A leucine on a helix of the target, an anti-sigma factor antagonist from Alphaproteobacteria, meets both the second and third helices of an 86-residue minibinder. Methionines, a tyrosine and charged side chains share the site. Every structure and outcome here is a prediction, and none rests on a binding experiment.

The target: MEYSLIDENDVKRVAFYGNIKASSRQKILEISKAMATSDKKEWVLDVHEFDYIDSSGLGMLIELHEEASSKGITLTITGAKPMVRRMFDLSKFDRLFKIVE

The starting binder: SNLREKAVKEFKERLKEVLAERKDDPEEEIRDALVFTALGVVLDVLKKALDEGKITKEEMEEYFNELMDELLEIIDEAVEELVAQQ

Backbone model:
Amino acid sequence: MEYSLIDENDVKRVAFYGNIKASSRQKILEISKAMATSDKKEWVLDVHEFDYIDSSGLGMLIELHEEASSKGITLTITGAKPMVRRMFDLSKFDRLFKIVE
Amino acid sequence: SNLREKAVKEFKERLKEVLAERKDDPEEEIRDALVFTALGVVLDVLKKALDEGKITKEEMEEYFNELMDELLEIIDEAVEELVAQQ
């Protein structure tokens, strides 16, 4: 998995390229560090390239939420395909993230 | 199908383990653990079939929904039985 950080006015956008998986952990840590030094309070996680997400990927997204919460950052997930959206729903991700289409 | 039988069999074995490990946990925590277990079992079975060329991406989504629906019913029944025994 690769990613881009994009400044869009008052929002920081994280565009994911490919599926999040266990080997993505270093890149997730990079995103967490970027949250710690950012003054933007609204971040969007664009997951439109996710075909599926395993337990490691779910856990890493939860870790991002913990970092964002500690900095007063609101995380929004966008672009989830139907299978991935159902995985988020079953995992109760709406308690942690805003989920939009 | 063979994928369904694999998923159901593996999940029922893991169900017994989760219930034994979490026998003193609150019902909601037991249910959440079973749902996460079901997600893992279904995804492992379907991803292997996809990688082996036995199913397509479109079939994977369809099987995912069907298998999860079935495993969620099994979870609901198991949790209902647990509550009835208390």

Each design is made from the baseline, the best binder so far, and compared with it. Residues are the binder's unless assigned to the target.

What do V35W and L39F do in helix 2?

They bring a large predicted loss. Both original side chains rest on that leucine, target L90, and the mutant cannot be placed with confidence. The aromatic pair may be too bulky.

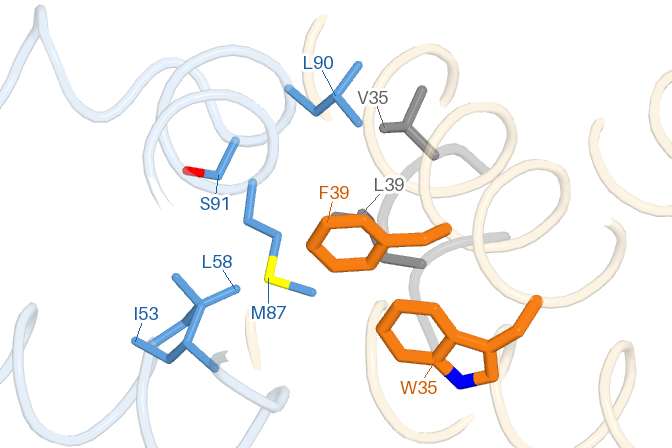
V35W and L39F near target M87 and L90, with old side chains gray, new ones orange and target residues blue. Only one of the repeated predictions is pictured each time, with dashes for its possible hydrogen bonds; a bond that most other predictions lack is treated as absent in the text.

How do L43Q and L72E fare?

Predicted affinity decreases. Position 43 leaves target M87 for target D54 and a hydrogen bond to target I53's backbone. Position 72 trades target L90 for a salt bridge with target R86, and the bridges to target K92 disappear. The polar gains apparently fail to compensate.

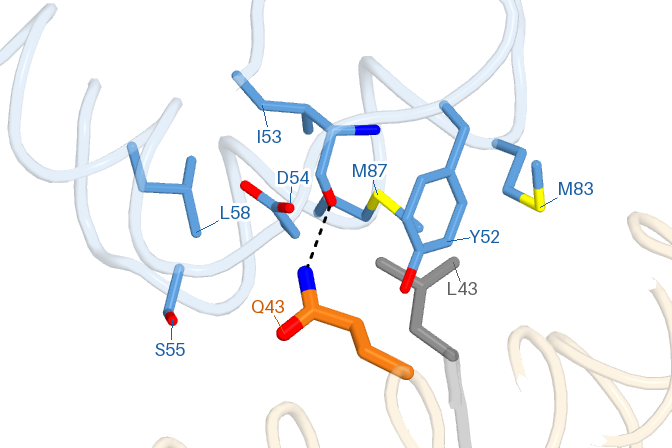
L43Q beside target I53, D54 and M87.

What about D32F with M68R?

The modelled interface deteriorates sharply, leaving no reliable binding arrangement. D32F removes the acid paired with target K92, while M68R puts a charge where methionine grazes target R86 and L90. Either could be responsible.

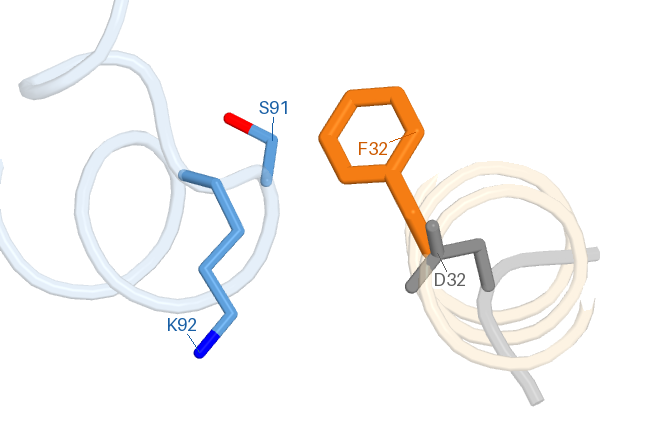
D32F near target S91 and K92.

What follows from L43D and D69N?

This design is predicted to bind much more weakly. Position 43 gives up target M87 and sits against target D54, where like charges probably repel. The salt bridge from position 69 to target R86 becomes a hydrogen bond. A new bridge between K47 and target D54 is not enough.

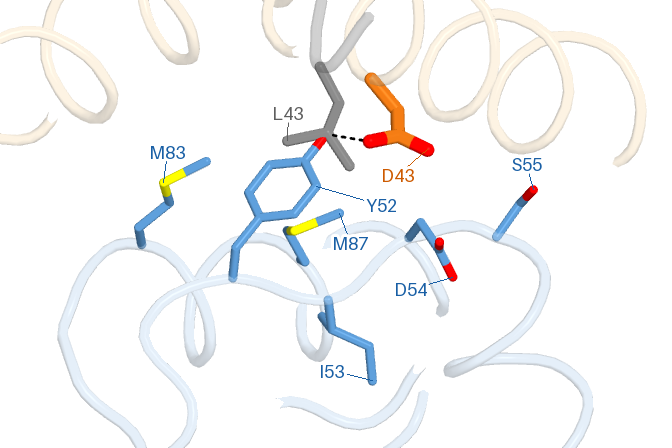
L43D next to target D54 and M87.

How does the binder respond to K16P and K47T?

Predicted affinity increases, and both mutations enter the baseline. Position 16, in helix 1, makes no lasting target contact, and threonine keeps lysine's contact with target Y52. Elsewhere, D32 pairs with target R95, D44 hydrogen-bonds to target S55, and L50 reaches target Y52. These additions may explain the gain, though neither mutation is tested alone.

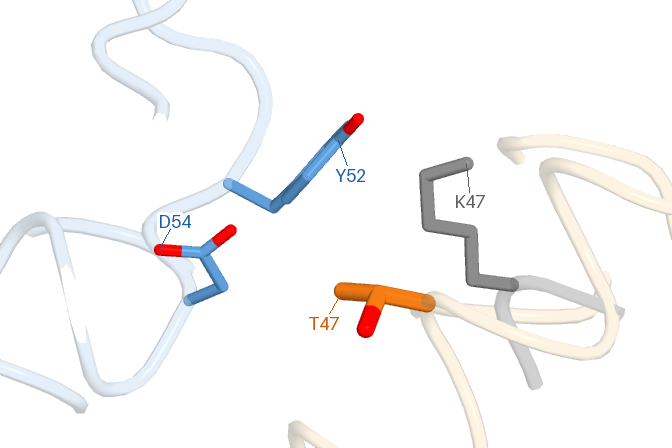
K47T beside target Y52 and D54.

What happens with R14E and M68F?

They are predicted to destabilize the complex greatly. Position 14 stays off the interface, and position 68 touches target L90 either way. However, V35 loses that leucine, E28 loses its bridge to target K92, and D44 approaches the like-charged target D54. The ring may shift how the binder sits.

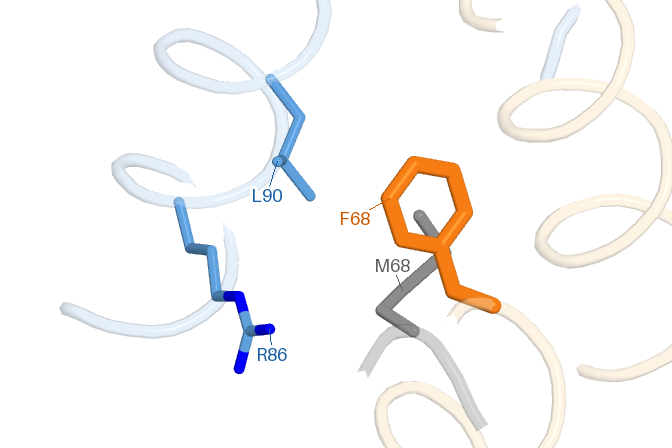
M68F near target R86 and L90.

And L50A together with F64L?

The predicted loss is large. Alanine no longer reaches target Y52. F64, in helix 3, spans target M83, R86 and M87, whereas leucine moves to target L90, which V35 and L72 lose. The smaller side chains probably leave nonpolar surface uncovered.

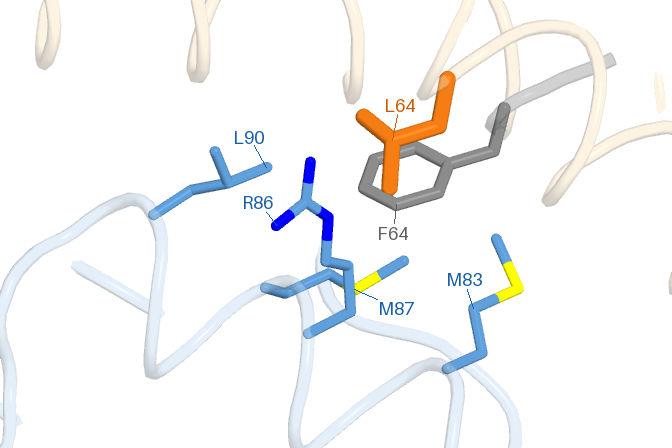
F64L among target M83, R86, M87 and L90.

Where do K57P and L72E lead?

The design is predicted to bind more weakly. Proline removes the salt bridge to target D51 and may disturb helix 3. E72 again exchanges nonpolar contact with target L90 for a bridge to target R86.

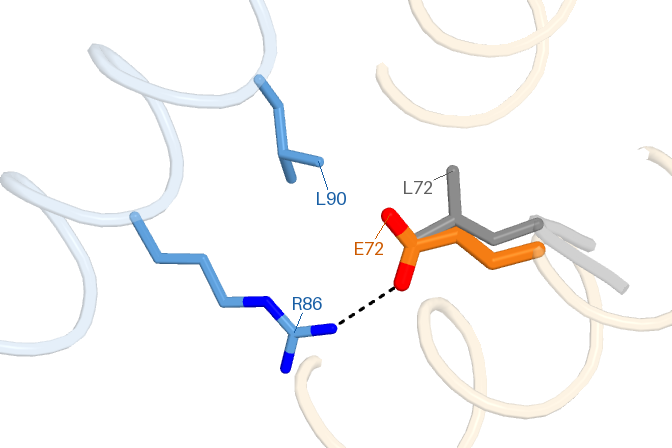
L72E beside target R86 and L90.

What is the effect of D24G and L43N?

The modelled interface deteriorates. Loop position 24 has no steady partner on the target. N43 retains target D54 and M87 and adds a hydrogen bond to target I53's backbone, so lost contacts are not the explanation. Burying an amide may cost more than that bond returns.

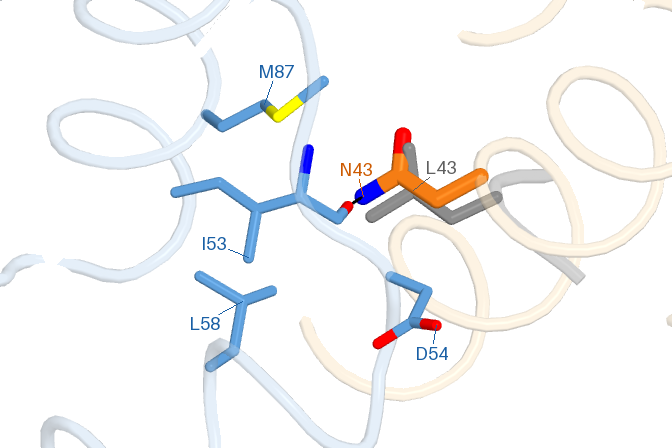
L43N near target I53, D54 and M87.

How about L43V with L67I?

They are predicted to stabilize the complex, and both are carried forward. Valine keeps leucine's contacts with target D54 and M87, while position 67 remains outside the interface. The contacts do not explain the gain, since those with target S91 and S55 drop away, as does L50's with target Y52.

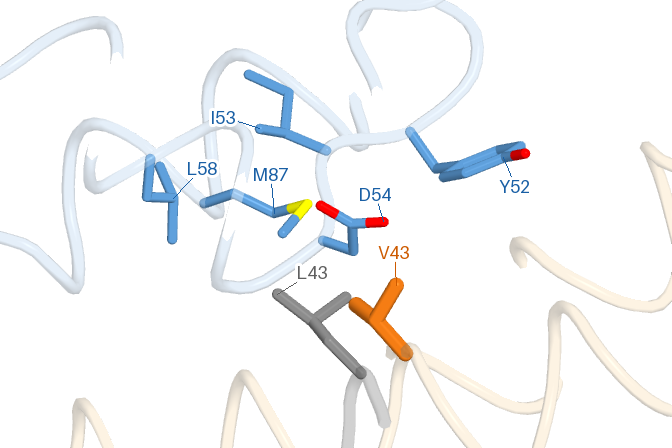
L43V beside target D54 and M87.

What comes of T47G and D51E?

Predicted affinity is about the same, so the baseline stays. Glycine scarcely reaches target Y52, but E51 hydrogen-bonds to it and forms a salt bridge with target K21. F36 adds target I62 and S91, and L39 swaps target L90 for target L58. Gains and losses may cancel.

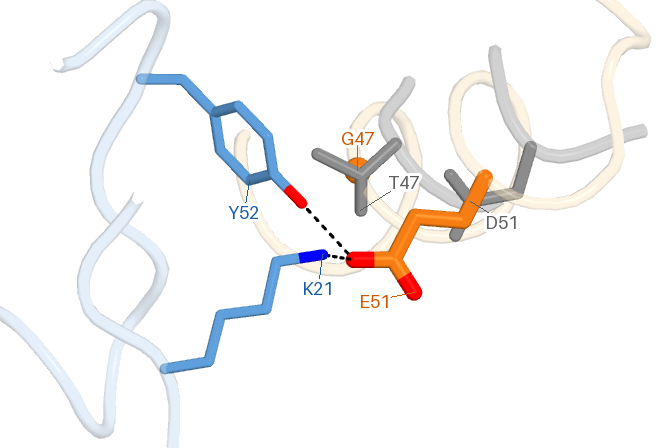
D51E and T47G near target K21 and Y52.

What if T47G comes with E77K?

There is no clear predicted gain or loss. Position 77 makes no sustained target contact with either charge. Glycine largely releases target Y52, and F36 and L39 rearrange as before.

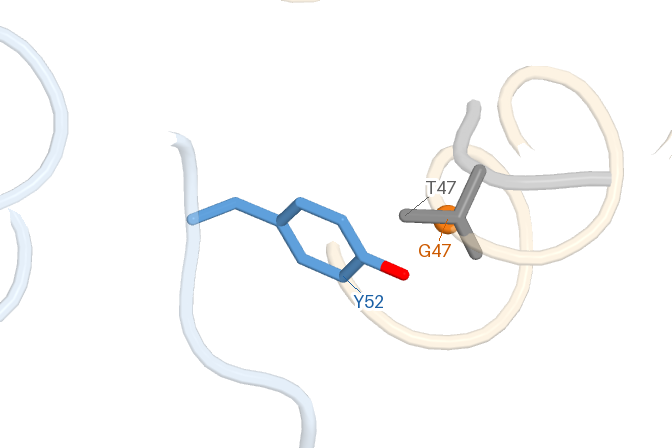
T47G beside target Y52.

How do F64T and D69E play out in helix 3?

Predicted affinity decreases steeply. Where the phenylalanine ring covers target M83, R86 and M87, threonine only brushes the first of these. Glutamate keeps the charge at position 69 yet loses the salt bridge to target R86, and L72 comes away from target L90. Both replacements tried for F64 accompany large predicted losses, which suggests that the ring matters, although each comes with a second mutation.

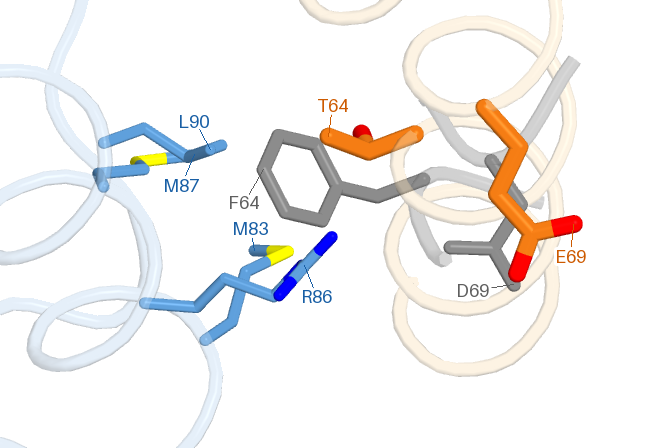
F64T and D69E near target M83, R86, M87 and L90.

And T47G with E66R?

The modelled interface holds roughly level. Position 66, in helix 3, has no lasting target contact in either form, and position 47 again nearly lets go of target Y52. The shifts at F36 and L39 seen in the earlier T47G designs recur, suggesting that they follow the shared glycine.

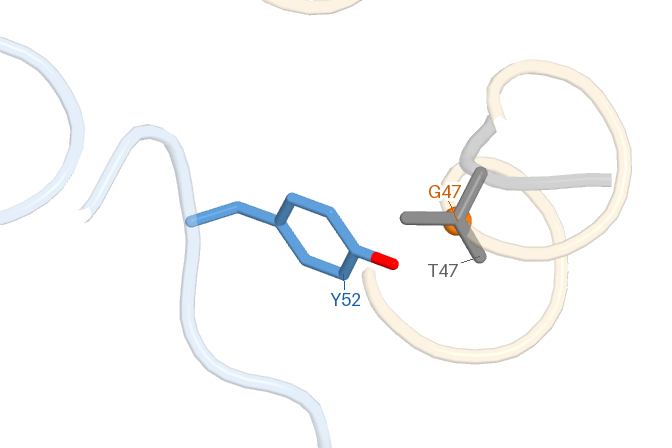
T47G next to target Y52.

What does pairing V8L with T47G do?

The design is predicted to bind about as tightly as the baseline, which keeps V8 and T47. Position 8, in helix 1, stays off the interface. F36 again gains target I62 and S91, and L39 gains target L58, this time without giving up target L90. The extra packing may offset the fading contact with target Y52.

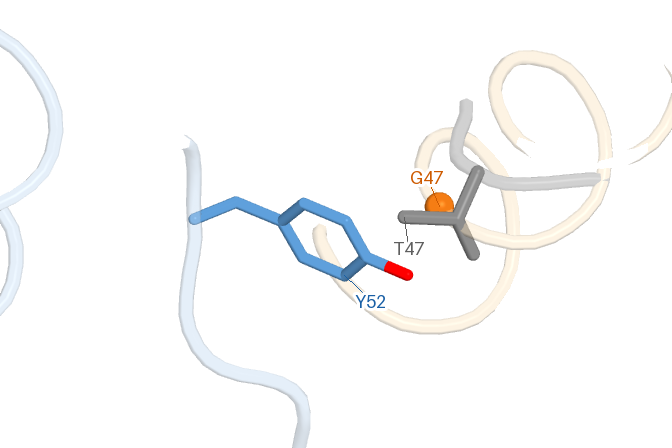
T47G near target Y52.

What is the result of F36W and V43W?

The two tryptophans in helix 2 bring a large predicted loss. W36 keeps target L58 and extends to target I62, S91 and F93. W43 stays against target D54 but leaves target M87 for target Y52, which T47 no longer touches. Reaching more of the target need not mean a better fit, and one or both rings may be too large for the space.

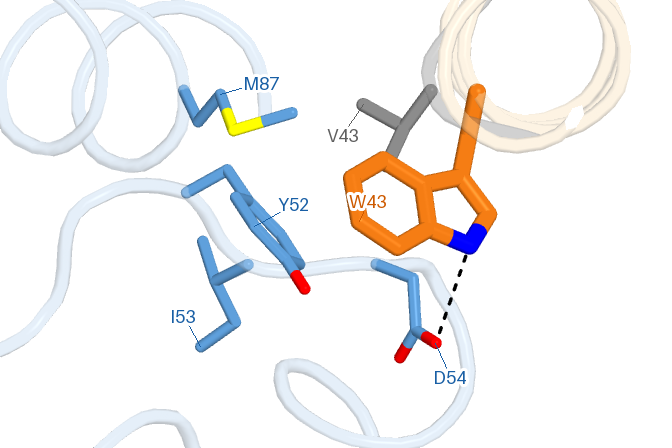
V43W among target Y52, I53, D54 and M87.

How do M60F and L72D compare with the baseline?

They are predicted to destabilize the complex severely. Phenylalanine meets the same target Y52 and M83 as methionine. Aspartate loses leucine's contact with target L90 and finds no new partner. The bridges from E28 and D32 to target K92 also break, and V43 leaves target M87. An acid replacing nonpolar contact at position 72 is a plausible cause, in keeping with both L72E designs, but M60F may contribute.

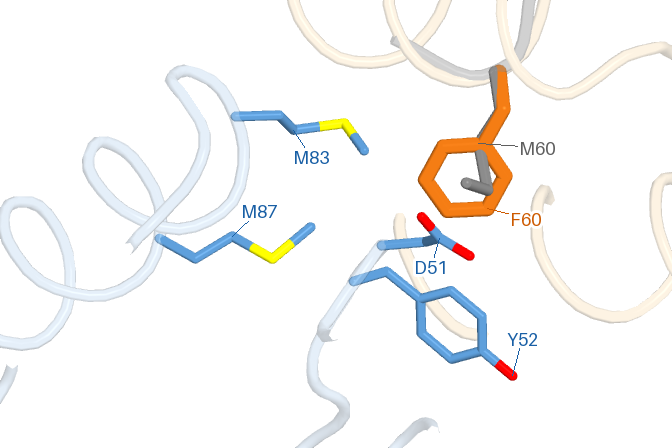
M60F beside target Y52, M83 and M87.

What happens when L39F accompanies D69S?

The modelled interface deteriorates greatly. Position 39 keeps target M87 but turns from target L90 to target L58. Serine, short and uncharged, hardly reaches target R86 and cannot replace the salt bridge. F64 picks up target L90, while L72 loses it and V43 loses target M87. Disturbed packing and the missing charge could both play a part.

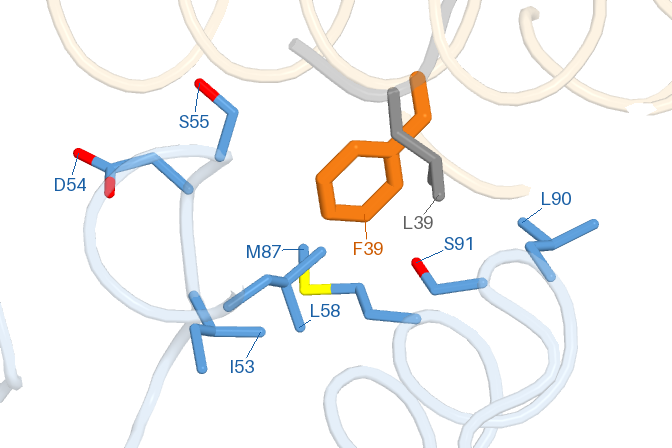
L39F near target L58, M87 and L90.

Which binder is best overall?

It carries K16P, L43V, K47T and L67I. It is predicted to bind more tightly than the starting binder, and its interface is modelled with confidence.

Its sequence: SNLREKAVKEFKERLPEVLAERKDDPEEEIRDALVFTALGVVVDVLTKALDEGKITKEEMEEYFNEIMDELLEIIDEAVEELVAQQ

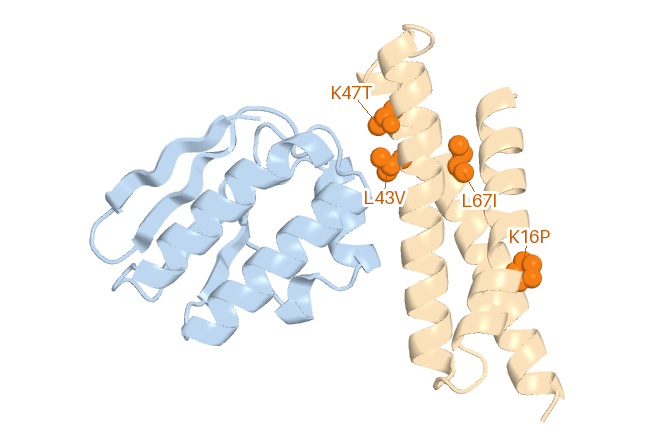
The whole final complex, with the target pale blue, the binder pale orange and the side chains that differ from the start as orange spheres.

What does this target want from a binder?

Because the mutations come in pairs, the preference at any one position is an inference. The predictions favor a nonpolar core built from helices 2 and 3. An aromatic ring at position 64 spans target M83, R86 and M87, while aliphatic side chains at 35, 39 and 72 surround target L90. F36 covers target L58, and M60 lies against target Y52 and M83. Position 43 does best with a modest nonpolar side chain, valine or leucine, against target M87.

Around that core, the predictions favor complementary charges: E28 and D32 for target K92 and R95, aspartate at 69 for target R86, and K57 for target D51. Position 47, beside target Y52, appears more tolerant, with threonine and glycine designs faring about equally.

They argue against added aromatic bulk at 35, 36, 39, 43 and 68, amides or an acid at 43, acids at 72, and smaller side chains at 64. In these models, a new hydrogen bond or salt bridge does not make up for losing a nonpolar side chain that faces target M87 or L90.